Minibinder variants against a bacterial Rrf2 family transcriptional regulator

Target sequence: MASVNTQFSIAVHVMTAIAHHDGIFASEILAGSVNANPVFVKRILVKLSKAKLAKTTVGKSGGYGLARSPKSISLLDIYSAVNPPDAFAIHTYPVRKECVVSSNIKEVMSDILVDTQEAVHRELRQTTLADVVAKIRARSD

Starting binder sequence: SVYTATRVYGGTTYRIRLAQEGNEIYLSVFEGDEEVFAAYIVNLDIDDPRERALLLAHAEEIIAFYDEDREEFAFLN

This is the structural model for those sequences.
């Protein structure tokens, strides 16, 4: 029904397409690569532009290019630019003070989820856009 | 430096804001207080009338595209 949040994967796809072809592309061309509604891809490009990961060239031959070298862009940079919601939320039902679990679980889970998100960030920081491009090229050889 | 303009499209008023620091330009489009679109542009000068016109024309294209597909854009923010 509602889709899983795919903004990060679409953003990586778009950035990879720009980096792989080393050019400037209209949003319609990038949307064609994703095979998605151009409106949705433009939403992602707005976020990438706000983070100064993508830059716009205006005019008839304009479009989107990379603002920085693919080697200097981590997947964490892209993840942060799209800022997807956390996968897990802590419930907000009232505390039952007589129950030691009820009194403490939200804080315990909050600490656990902070550590979990930090691990996600660590993994994404280790991969650059250049690495993604290299992996794509290896599969096409 | 900052340059602002207003455009009406389809009965809706949009504000365009061009903000430049050095060679970096942040183009924003607002519907009311909501920033509904942004672009990052380099190596133009918002105080050059010809380059400003290019930036405004780009913003006008985005306004038309956004206004015609408003429902789909509403979830970007």

The site on the Rrf2 family regulator consisted mainly of a helix and a neighbouring strand. The target helix presented hydrophobic P38, V39, F40 and V46 among positively charged K42, R43 and K50. The strand carried K55 and T56, with K52 and V58 in the loops on either side. All structures and binding effects described here were inferred by computation, and none was observed experimentally.

The 77-residue starting binder met this site with strands 3 and 4 and helix 1. Its Y40 lay along the target strand, its E24 and E35 formed salt bridges with target K52 and K50 respectively, and its F65, D69, E72 and F73 gathered around target V39. Each variant was made from the current lead, the best design up to that point, and compared with it. Substitutions always refer to the binder.

1. F37D, in strand 4, raised predicted affinity. The phenylalanine had rested against target V46, whereas the aspartate formed a salt bridge with target K42. Binder H58 also gained a contact with target T56. A polar group able to engage the lysine probably suited this spot better than a hydrophobic ring, even at the cost of some packing. The variant became the current lead.

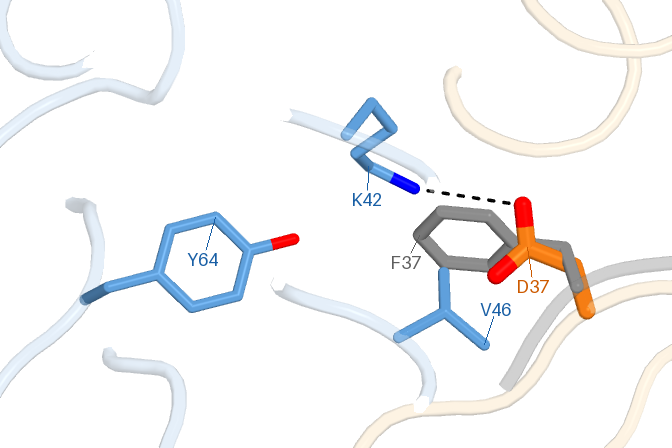
F37D with target K42, V46 and Y64, coloured as in all close-ups with the old side chain gray, the new one orange and target residues blue. These views use one predicted model apiece and draw its polar contacts as dashes; the text counts only contacts that most of the models share.

2. With Y26D, in strand 3, predicted affinity rose sharply. The tyrosine had lain against target K50, while the aspartate only grazed target K52, and binder I41 lost its contact with target V58. These contacts alone did not explain so large a gain. One plausible cause was the added negative charge near the target lysines, since electrostatic attraction does not require close packing. Y26D was carried forward with F37D.

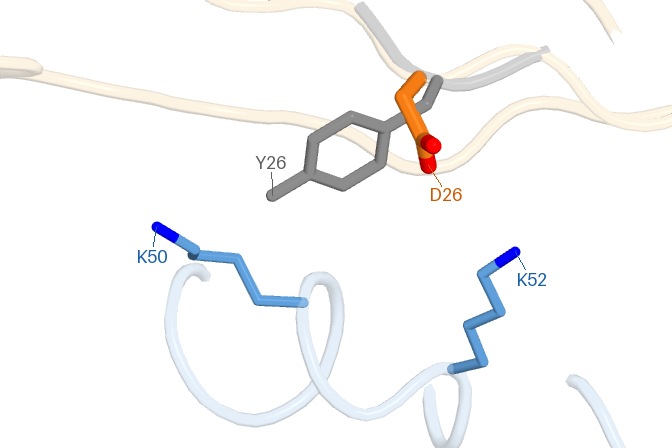
Y26D beside target K50 and K52.

3. The F73A variant, altered in helix 1, was predicted to bind worse. The phenylalanine had packed against target V39 and R43, but alanine kept no stable contact with the target. An aromatic ring can cover both a valine and the long side chain of an arginine, and a methyl group was presumably too short to do so. The current lead kept F73.

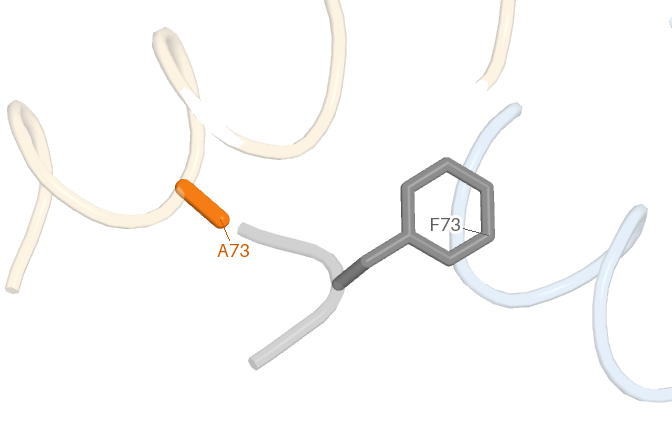
F73A, with the old binder laid onto the new pose and no target residue near enough to draw.

4. Y40I, in strand 4, caused a large fall in predicted affinity. The tyrosine side chain had touched target S49, K52, K55 and A67, while its backbone hydrogen-bonded to the backbone of target T56. With isoleucine, the binder could not be placed reliably on the target, so no new contacts could be assigned. Isoleucine generally suits strands, which suggested that the loss came from removing the tyrosine's broad contact surface. The substitution was dropped.

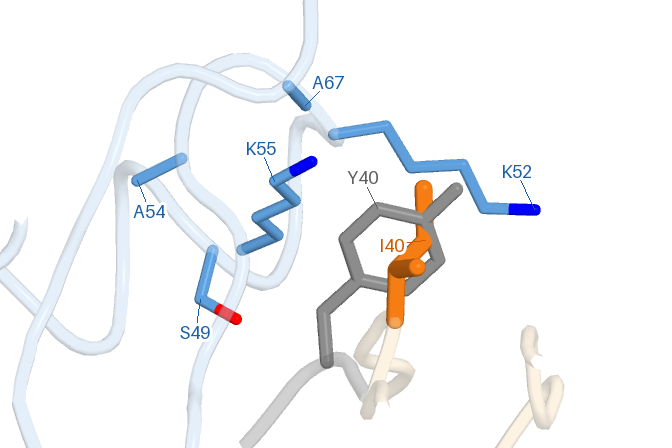
Y40I among target S49, K52, A54, K55 and A67.

5. Predicted affinity fell with F73Q in helix 1. Glutamine made no lasting contact in place of the ring's packing against target V39 and R43. Nearby, binder E72 lost its hydrogen bond to target N37, and binder E72 and L76 both lost contact with target V39. Taken with the alanine result, this suggested that length alone was insufficient and that the position needed a large hydrophobic surface. F73 again stayed.

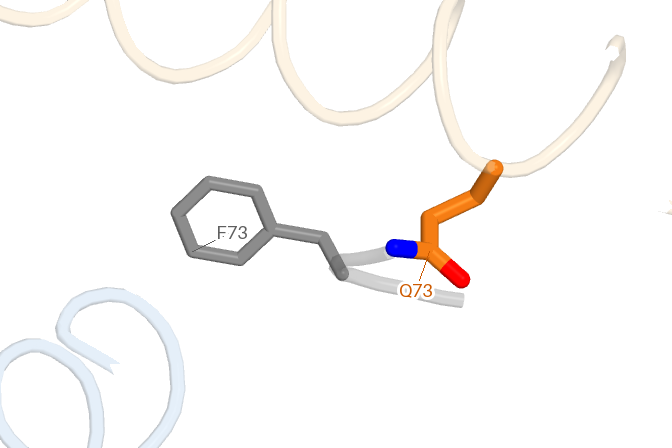
F73Q, with the old binder superimposed on the new pose and no target residue within drawing distance.

6. Y40M, in strand 4, was predicted to bind far worse. The tyrosine had been seated among target S49, K52, K55 and A67, but the methionine variant had no dependable bound arrangement. Neither a flexible nor a branched hydrophobic side chain had replaced it, pointing to a need for the flat ring, its hydroxyl or both. The current lead retained Y40.

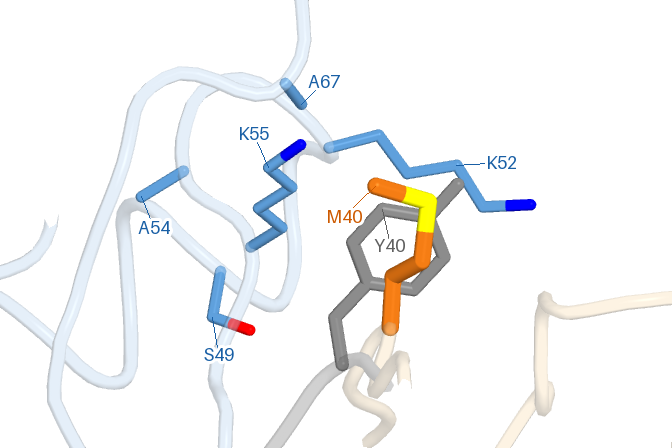
Y40M with target S49, K52, A54, K55 and A67.

7. D37A, in strand 4, lowered predicted affinity greatly. The salt bridge to target K42 disappeared, the alanine only brushed target K50, and the binder shifted on the target. Binder E35 lost its salt bridge with target K50, and binder F65 lost contact with target V39. Binder Y40 exchanged its packing on target S49 for a backbone hydrogen bond, binder V42 paired with the backbone of target T56, and binder L44 reached target V58. These additions apparently did not compensate, and a polar partner for target K42 may have helped hold the earlier pose. D37 was kept.

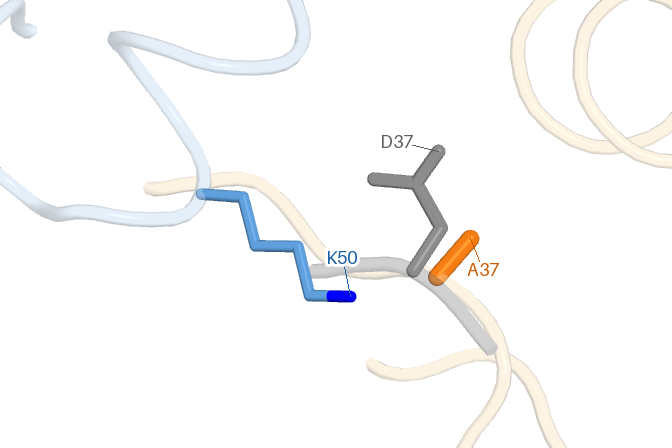
D37A near target K50, with the old binder laid onto the new pose.

8. With H58A, in helix 1, the binder was predicted to bind worse. Histidine had spanned target T56 and V58, whereas alanine touched only the valine. The ring's reach to the threonine probably helped close the space between the binder helix and the target strand. The current lead was unchanged.

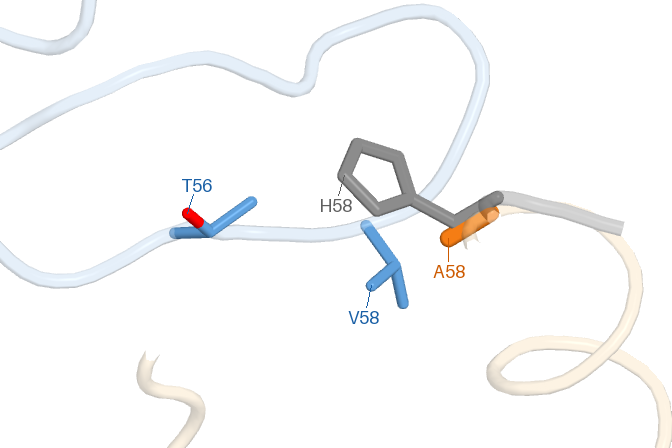
H58A beside target T56 and V58.

9. Predicted affinity fell steeply with E35V in strand 4. Glutamate had formed a salt bridge with target K50, which the short, uncharged valine scarcely reached. The size of the fall suggested that this charge pair was an important part of the interface. The substitution was not kept.

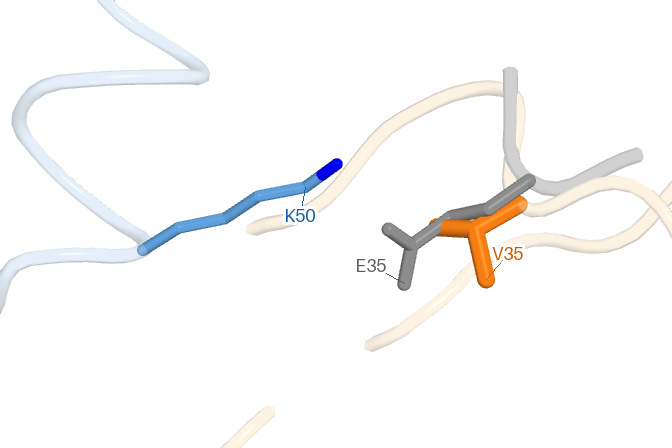
E35V next to target K50.

10. The H58V variant, altered in helix 1, was predicted to bind much worse. Histidine had contacted target T56 and V58, but the valine variant gave no trustworthy pose from which to read contacts. Valine lacks the reach of histidine, and its branching near the backbone suits helices poorly, which might explain a larger loss than with alanine. H58 remained.

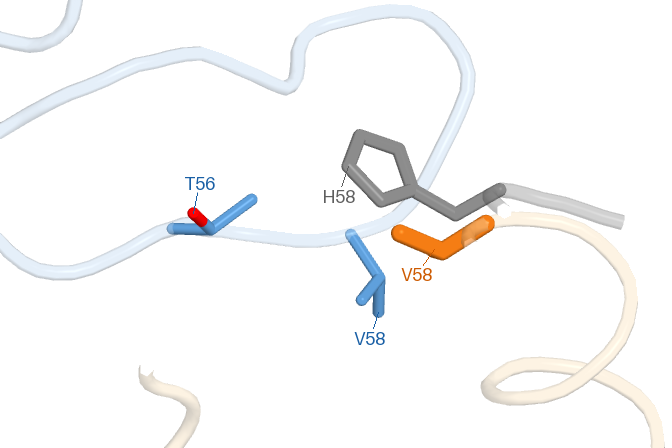
H58V with target T56 and V58.

11. D26Q, in strand 3, brought a large drop in predicted affinity. The aspartate had made marginal contact with target K52, and the glutamine made similarly faint contact with target K50, so direct packing explained little. Both neutral residues tried here, tyrosine and glutamine, fared far worse than aspartate, supporting the idea that negative charge mattered near these lysines. The current lead kept D26.

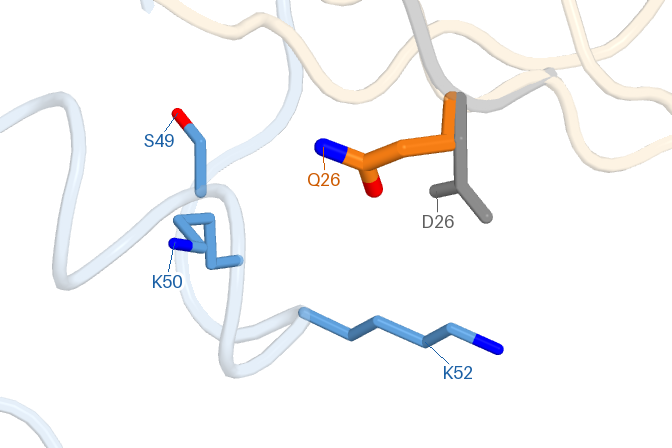
D26Q near target S49, K50 and K52.

12. D69N, in helix 1, was predicted to bind better. Asparagine rested against target V39 just as aspartate had, and binder F65 gained a contact with target P38. The two side chains are close in shape, but a neutral amide is easier to withdraw from water than a carboxylate, which may have favoured it against the hydrophobic valine. D69N joined the current lead.

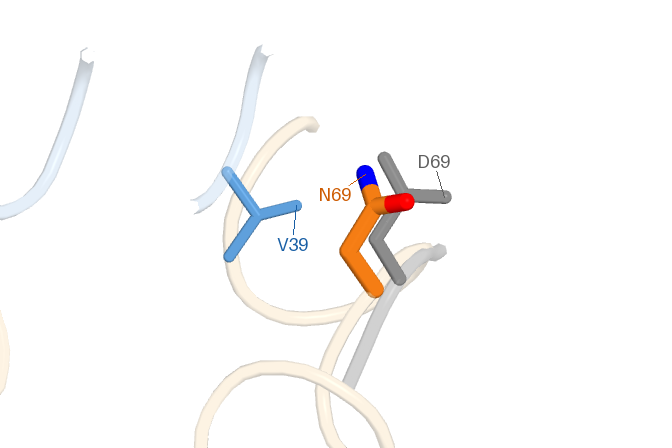
D69N beside target V39.

13. With I41Y, in strand 4, predicted affinity fell sharply. Isoleucine had packed against target T56, and tyrosine touched both that residue and target V58. Binder L54 also reached target V58, while binder F65 lost target P38. The added contacts therefore brought no net benefit, possibly because the bulkier ring disturbed the fit elsewhere. I41 was retained.

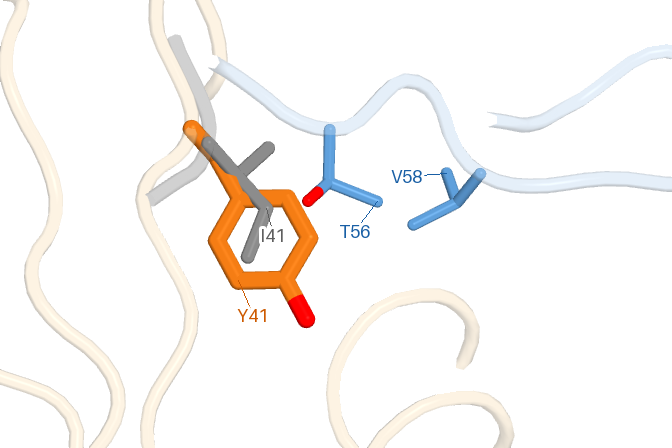
I41Y with target T56 and V58.

14. Predicted affinity rose with I62N in helix 1. Both the old and new side chains made only glancing contact with target K42, so the contacts gave no clear reason. A polar amide may have been more compatible than isoleucine with the surroundings of the charged lysine. The variant became the current lead, now carrying Y26D+F37D+I62N+D69N.

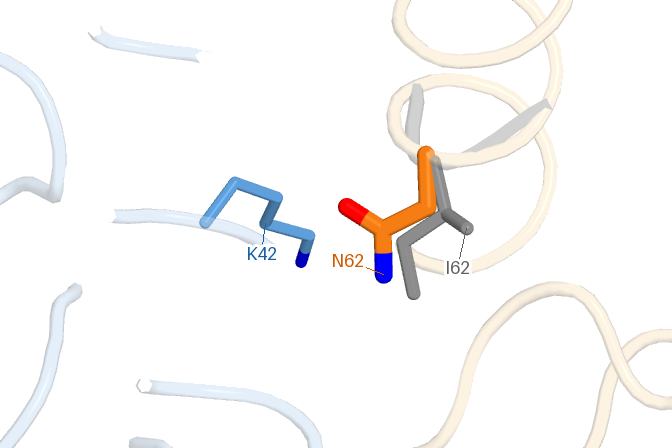
I62N near target K42.

15. D37Q, in strand 4, left predicted affinity about the same. The salt bridge with target K42 gave way to light contact with target K42 and V46. Binder N62, however, now hydrogen-bonded to that lysine. Binder F75 gained packing against target F40 and a backbone hydrogen bond to target R43, while binder L76 lost target V39 and F40. The new interactions may have offset the lost ones, and N62 had not been present when alanine was tried at position 37. The current lead kept D37.

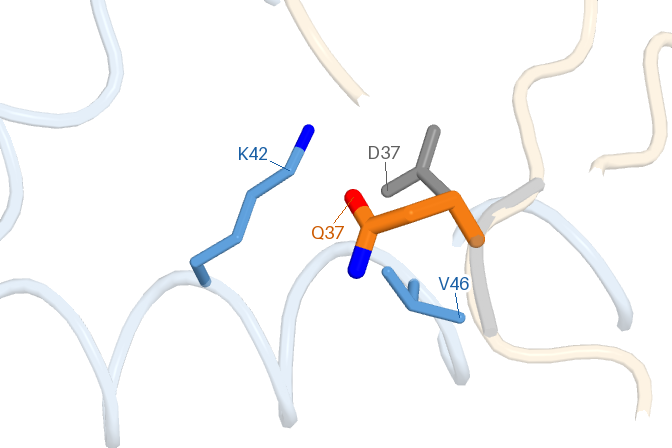
D37Q with target K42 and V46.

16. The L44I variant, altered in a loop, was predicted to bind about as well as the current lead. Leucine and isoleucine each only skimmed target V58, although binder L55 gained a contact with it. An exchange between similar side chains at the edge of the interface seemed to matter little. It was not carried forward.

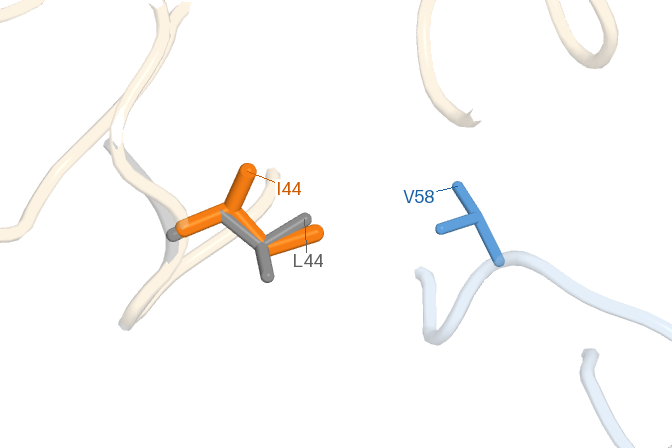
L44I near target V58.

17. Predicted affinity was essentially unchanged by L76I, at the end of helix 1. Isoleucine preserved the leucine's contacts with target V39 and F40, and added both packing and a backbone hydrogen bond with target R43. Binder N77 meanwhile lost its own hydrogen bond to that arginine, so the gain and loss may have cancelled. L76 stayed.

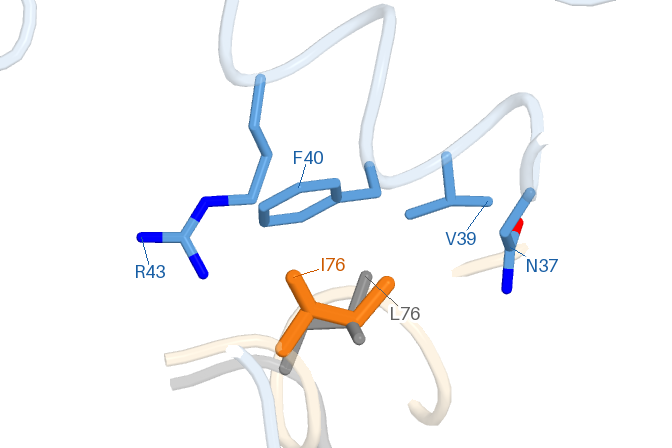
L76I among target N37, V39, F40 and R43.

The best design overall was variant 14, Y26D+F37D+I62N+D69N. It was predicted to bind far better than the starting binder, and its interface was modelled with confidence.

Final binder sequence: SVYTATRVYGGTTYRIRLAQEGNEIDLSVFEGDEEVDAAYIVNLDIDDPRERALLLAHAEENIAFYDENREEFAFLN

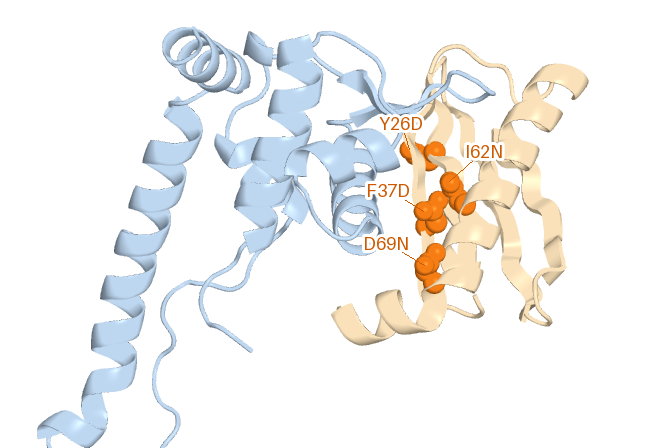
The whole final complex, with the target pale blue, the binder pale orange and the side chains that differ from the start shown as orange spheres.

Against this target, the predictions favoured acidic side chains facing the lysines. In the final model, binder D26, E35 and D37 formed salt bridges with target K52, K50 and K42 respectively, although the D26 contact had been marginal in earlier models. Neutral residues were strongly disfavoured at binder positions 26 and 35. Position 37 preferred aspartate to nonpolar residues, but tolerated glutamine in a design where binder N62 could engage the lysine.

Along the target strand, the predictions favoured tyrosine at binder position 40, with its backbone paired to target T56, a compact isoleucine at 41 and histidine at 58. The changes to avoid were aliphatic replacements at 40, a bulky ring at 41 and short side chains at 58, especially valine.

Around target V39, the favoured surface combined binder F65 and L76 with a large hydrophobic ring at 73 and a neutral amide at 69, while binder E72 hydrogen-bonded to target N37. Binder positions 44 and 76 accepted either leucine or isoleucine. Overall, predicted affinity was highest with acidic groups directed at the target lysines and mostly uncharged side chains covering its hydrophobic patch.